# A nanobody against a DUF721 domain-containing protein

Our target is a DUF721 domain-containing protein from Acidobacteriota. The surface our nanobody covers is a helix face, where leucines lie among charged side chains, plus neighboring strands and loops. Nothing here is measured: structures and binding effects alike are computational predictions.

Target: MKQSRPVARQPQNALNQYVAALEEVYPAAKGRAHITVRSDNRVMVSVPLPTRVRERMRLFDQMAEVGTKLLLETDQYIILSGQ

Starting nanobody: EVQLVESGGGLVQPGGSLRLSCAASGSVFNIVIKAWYRQAPGKGRELVAGINSGGATNYADSVKGRFTISRDNAKNTLYLQMNSLRPEDTAVYYCAFAIANPVTGRVKSYWGQGTLVTVSS

The predicted pose of the binder on its target:
Amino acid sequence: MKQSRPVARQPQNALNQYVAALEEVYPAAKGRAHITVRSDNRVMVSVPLPTRVRERMRLFDQMAEVGTKLLLETDQYIILSGQ
Amino acid sequence: EVQLVESGGGLVQPGGSLRLSCAASGSVFNIVIKAWYRQAPGKGRELVAGINSGGATNYADSVKGRFTISRDNAKNTLYLQMNSLRPEDTAVYYCAFAIANPVTGRVKSYWGQGTLVTVSS
Repeated sequence: MKQSRPVARQPQNALNQYVAALEEVYPAAKGRAHITVRSDNRVMVSVPLPTRVRERMRLFDQMAEVGTKLLLETDQYIILSGQ
Repeated sequence: EVQLVESGGGLVQPGGSLRLSCAASGSVFNIVIKAWYRQAPGKGRELVAGINSGGATNYADSVKGRFTISRDNAKNTLYLQMNSLRPEDTAVYYCAFAIANPVTGRVKSYWGQGTLVTVSS
């Protein structure tokens, strides 16, 4: 039997969830996120990144988990980047 | 058209190991993400591990250090090595691929049927 999966019908909901998760794990991003959509439909969330390498790597790892979830569950491809 | 089939599930004692496989059939191009999810009885699906096209991995906190996601690009196969298994790892495990259309960039996700893992004394 084929597994039913969610169909992405509310792109703003996925982006809102991504930003909320980002602000929870990295409060310095609050009010600082700049959102752009690339021509390949990838959503770029740009924030000032932590200056310490270990903190920055941890942030990318945490947000990669969030991004993977939203991509597979809602078909919205959202990526963290630096300003 | 892409079909994913999981295998390797079974009954194992706490502390044991299992290796799950996910075989992709069909013509697969531009895979952006490959991932394992699980769904325990009475709970929602949760992401266990993901690996992107560049080989970077991510893991749920509950499995870090115990589970390893890997891939065989030549065979379009995804693996999950599960060590130090615990009863709370009991779940149906699903593989999922996200594939981007090379022209439009739009992503479509494909899911397998699942394989049951039971960790019990």

Numbering runs sequentially along each chain, without an antibody scheme. Every change is to the nanobody, and each design is built on and compared with the working design, our best so far.

## 1. Positions 59 and 109

We begin with arginine in place of Tyr59, which grazes target Glu65, and lysine in place of CDR3's Ser109, which sits against target Leu72 and hydrogen-bonds to Asp75. This design is expected to be a much weaker binder. No reliable pose emerges; perhaps lysine overfills the serine's space.

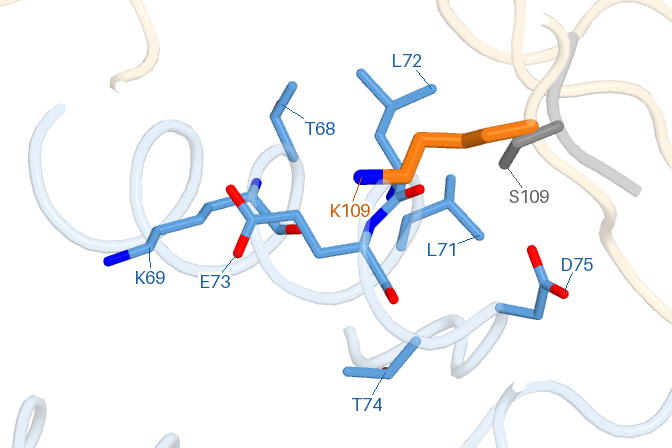
Lysine in place of Ser109, overlaid on the earlier pose near Leu72 and Asp75, with the old side chain gray, the new orange and target residues blue. In every panel, a dashed line is a polar contact in that particular model; the description keeps to bonds found in a majority of the models.

## 2. Positions 96 and 105

Next come serine in place of Ala96, which touches target Leu72, and serine in place of Gly105, which brushes target Asp40 and Asn41. We expect a far weaker binder, with no dependable pose. A hydroxyl may suit leucine poorly, or the loop may need glycine's flexibility.

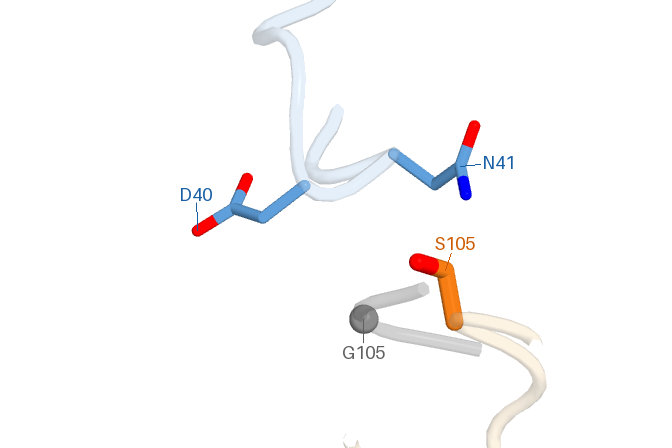
Serine in place of Gly105, overlaid on the earlier pose beside target Asp40 and Asn41.

## 3. Positions 100 and 107

We put lysine in place of both Ala100, which lacks steady contact, and Val107, which rests on target Leu71 and Tyr77. The prediction is a much weaker binder. Its placement is uncertain, plausibly because charge meets a hydrophobic patch.

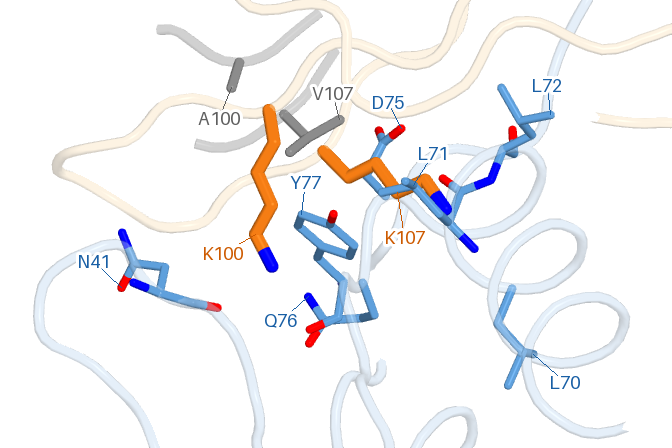
Lysine in place of Ala100 and Val107, overlaid on the earlier pose near target Leu71 and Tyr77.

## 4. Position 104

Consider tyrosine in place of Thr104, whose backbone hydrogen-bonds to target Asn41. A weaker binder is expected. The pose becomes unreliable, and the contacts don't say why.

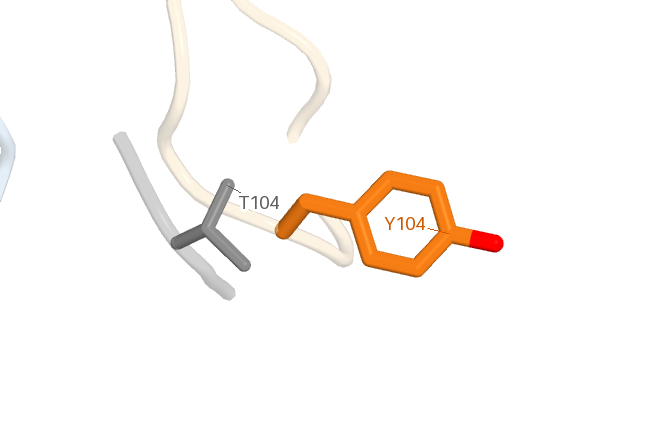
Tyrosine in place of Thr104, with no target residue close enough to draw.

## 5. Positions 59 and 109

Now take phenylalanine in place of Tyr59, at the edge of target Glu65, and tyrosine in place of Ser109, partner to target Leu72 and Asp75. This is expected to be a far weaker binder, without a settled pose. Crowding at 109 could explain both this and design 1, though position 59 changes each time.

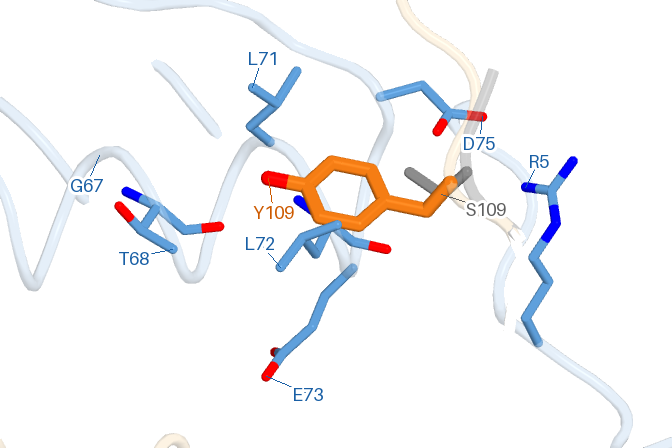
Tyrosine in place of Ser109, overlaid on the earlier pose near target Leu72 and Asp75.

## 6. Positions 97 and 108

Here we have isoleucine in place of Phe97 and leucine in place of Lys108, residues that only skim target Leu72 and Asp75, respectively. Again we expect a much weaker binder with no trustworthy pose. Such faint contacts explain little; the loop's shape may suffer.

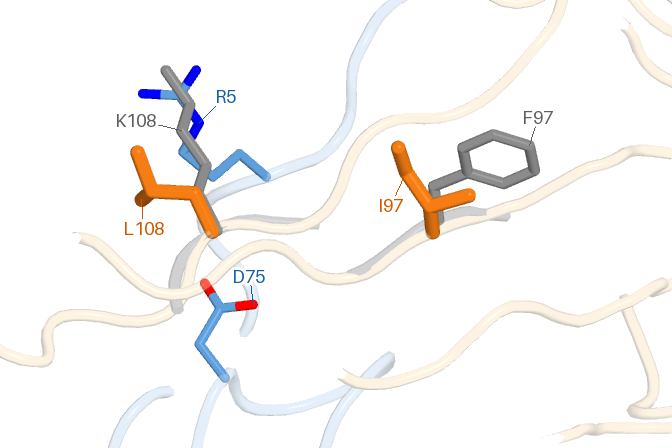
Isoleucine in place of Phe97 and leucine in place of Lys108, with target Arg5 and Asp75.

## 7. Positions 34 and 96

We try glutamine in place of CDR1's Lys34, which has no steady contact, and valine in place of Ala96, against target Leu72. The result is expected to be a stronger binder, and both changes enter the working design.

Gln34 still makes no steady contact, and Val96 still meets Leu72. The nanobody's Arg106 gains target Asp40 and Asn41, while its Asn58 loses Glu65 and its Trp111 loses Leu72. We cannot credit either change alone.

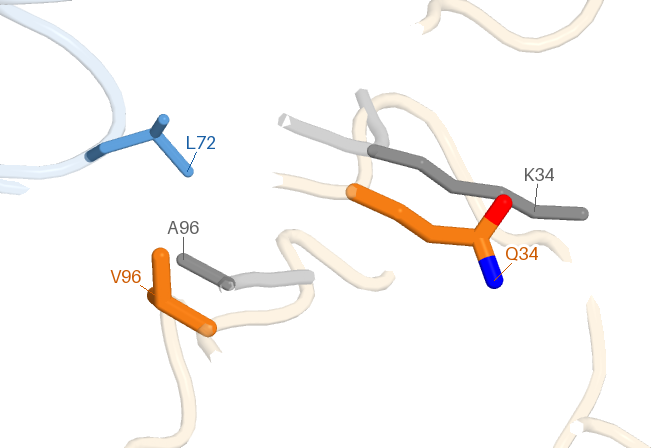
Glutamine in place of Lys34 and valine in place of Ala96, with target Leu72.

## 8. Positions 98 and 107

Next are glutamine in place of Ala98, which touches target Leu71, and arginine in place of Val107, on Leu71 and Tyr77. A far weaker binder is predicted, with no convincing pose. Long polar side chains probably suit this hydrophobic patch badly.

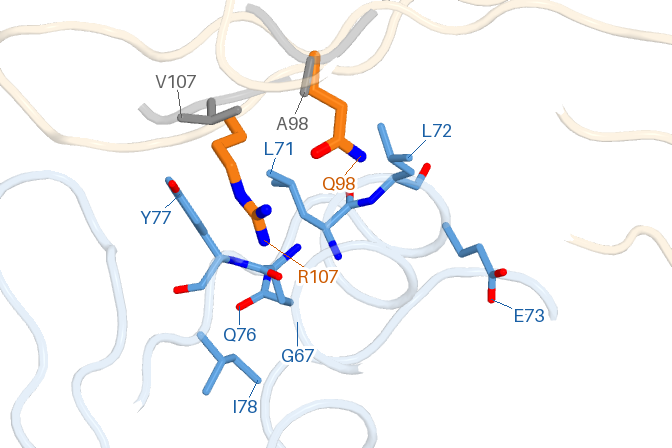
Glutamine in place of Ala98 and arginine in place of Val107, overlaid on the earlier pose near target Leu71 and Tyr77.

## 9. Position 107

What about tyrosine in place of Val107, on target Leu71 and Tyr77? We expect an about equally strong binder, so the working design stays.

Tyrosine keeps those contacts, reaches target Asn41 and hydrogen-bonds to Asp40's backbone. The pose shifts: the nanobody's Gly105 gains a backbone hydrogen bond to Asn41, but its Arg106 leaves Asp40 and Asn41. Gains and losses may cancel.

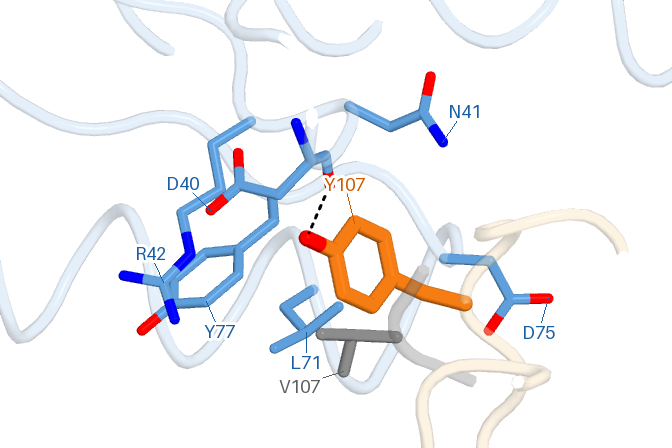
Tyrosine in place of Val107, among target Asp40, Asn41, Leu71 and Tyr77.

## 10. Positions 35 and 105

We put tyrosine in place of both Ala35, which grazes target Leu72, and Gly105, just touching target Asp40 and Arg42. This design is expected to be a much weaker binder. It finds no clear pose, perhaps for lack of room for the rings.

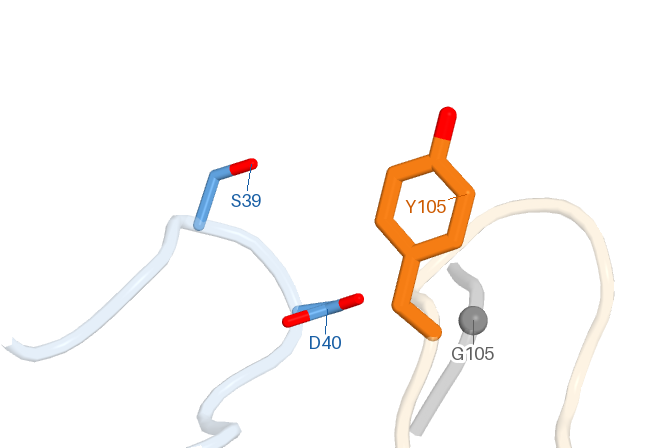
Tyrosine in place of Gly105, overlaid on the earlier pose beside target Ser39 and Asp40.

## 11. Position 100

Now comes phenylalanine in place of Ala100, which brushes target Arg42. This single change gives a far weaker predicted binder with an uncertain pose. Bulk here may disturb CDR3.

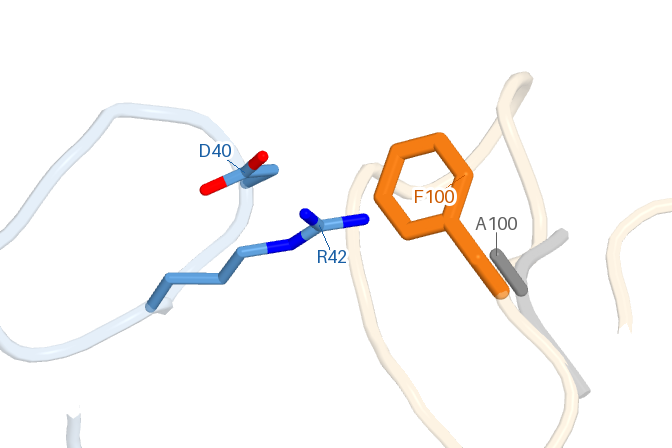
Phenylalanine in place of Ala100, overlaid on the earlier pose near target Asp40 and Arg42.

## 12. Positions 31 and 100

Take valine in place of Ile31, which has no steady contact, and lysine in place of Ala100, beside target Arg42. We expect a much weaker binder, again unreliably placed. Charge repulsion is possible, but size would fit every change at 100.

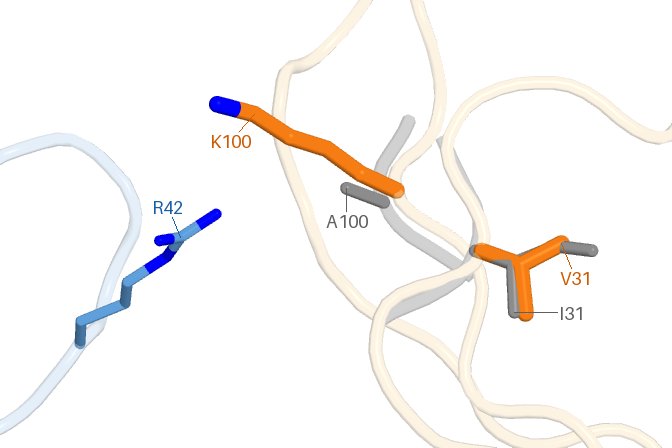
Valine in place of Ile31 and lysine in place of Ala100, overlaid on the earlier pose near target Arg42.

## 13. Position 106

We try asparagine in place of Arg106, which lies against target Asp40 and Asn41. The expectation is a weaker binder. Asparagine touches and hydrogen-bonds to Asn41 but loses Asp40, whose negative charge probably suits arginine.

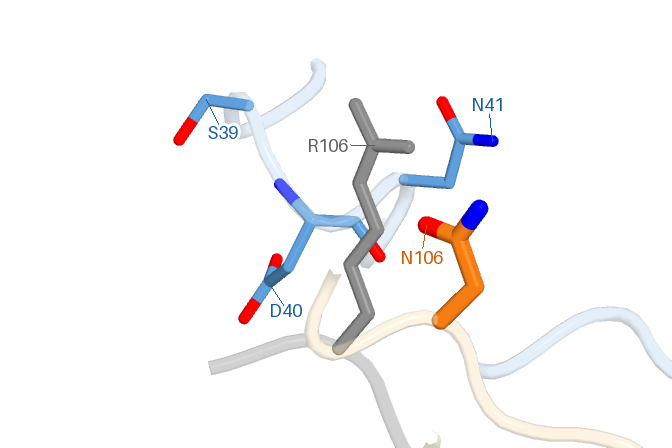
Asparagine in place of Arg106, with target Ser39, Asp40 and Asn41.

## 14. Positions 104 and 109

Here are asparagine in place of Thr104, which skims target Asp40, and arginine in place of Ser109, hydrogen-bonded to target Asp75 and Leu72's backbone. A far weaker binder is expected, with no credible pose. Once more, a large residue may disrupt serine's close fit.

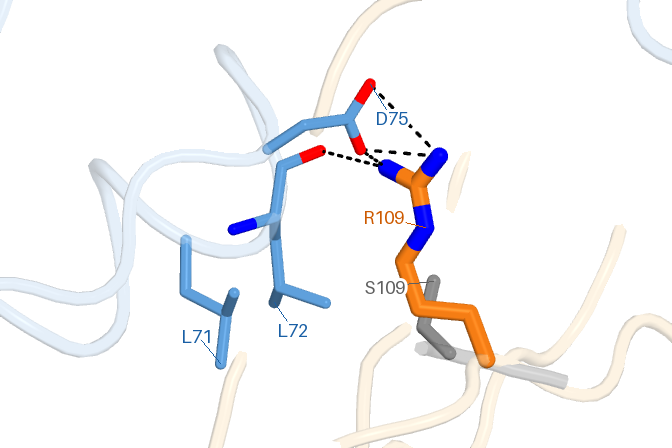
Arginine in place of Ser109, with target Leu71, Leu72 and Asp75.

## 15. Positions 33 and 107

We combine valine in place of CDR1's Ile33, which touches target Thr68 and Leu72, with tyrosine in place of Val107, on target Leu71 and Tyr77. This is expected to be a stronger binder, and it becomes the working design.

The pose shifts, bringing Val33 onto Leu71 and Tyr77, while Tyr107 repeats its contacts from design 9. The nanobody's Leu47 and Asn58 gain Thr68, Asn58 regains Glu65, and Arg106 loses Asp40 and Asn41. Since tyrosine alone makes little difference, the smaller valine seems to help, at least alongside it.

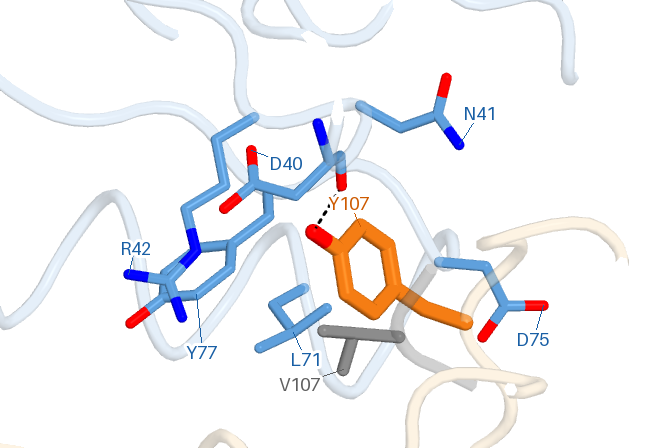
Tyrosine in place of Val107, with target Asp40, Asn41, Leu71 and Tyr77.

## 16. Position 96

Consider alanine in place of Val96, against target Leu72. We expect a stronger binder, and the working design keeps this reversal.

Alanine still touches Leu72, and the nanobody's Trp111 returns to it, although Thr104 loses a backbone hydrogen bond to target Asn41. Valine may have been crowding the tryptophan out.

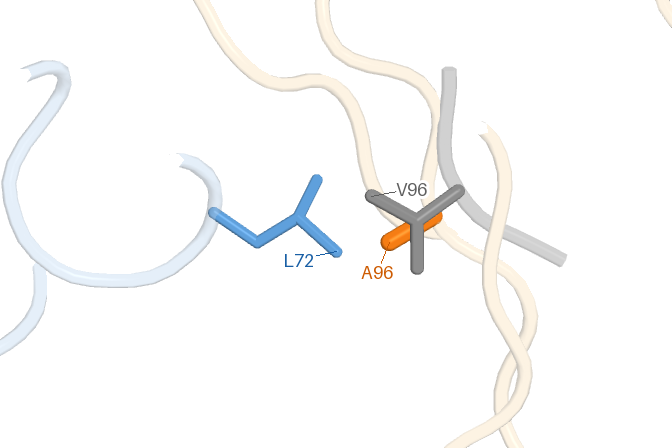
Alanine in place of Val96, beside target Leu72.

## What the target wants

Design 16 is the best overall, expected to be a much stronger binder than the start, with a confidently modelled interface. It differs by Val33, Gln34 and Tyr107.

Final nanobody: EVQLVESGGGLVQPGGSLRLSCAASGSVFNIVVQAWYRQAPGKGRELVAGINSGGATNYADSVKGRFTISRDNAKNTLYLQMNSLRPEDTAVYYCAFAIANPVTGRYKSYWGQGTLVTVSS

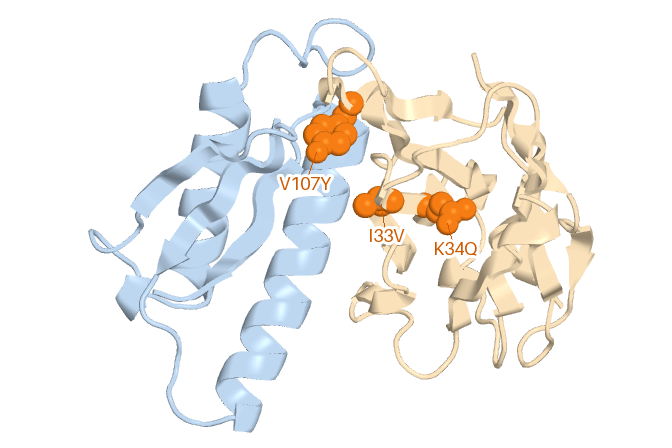
The final complex, target pale blue and nanobody pale orange, with side chains that differ from the start as orange spheres.

The predictions favor compact hydrophobic residues, the nanobody's Val32, Val33, Ala96 and Ala98, over target Leu71, Leu72 and Tyr77, with Trp111 also reaching Leu72. Nanobody position 107 suits valine or tyrosine, the latter extending to target Asp40 and Asn41. Gln34 accompanies a gain but is never tested alone.

Around that center, the favored design uses small, polar Ser109 to hydrogen-bond to target Asp75 and the helix backbone. Its Tyr37 bonds to target Glu73, Asn58 to Thr68 and Gly105's backbone to Asn41, while Leu47 lies along the helix.

The predictions argue against bulk at nanobody position 100, tyrosine at 104 and asparagine at 106. From paired changes, and so less certainly, they also discourage positive charge at 107, large side chains at 109 and replacing Gly105.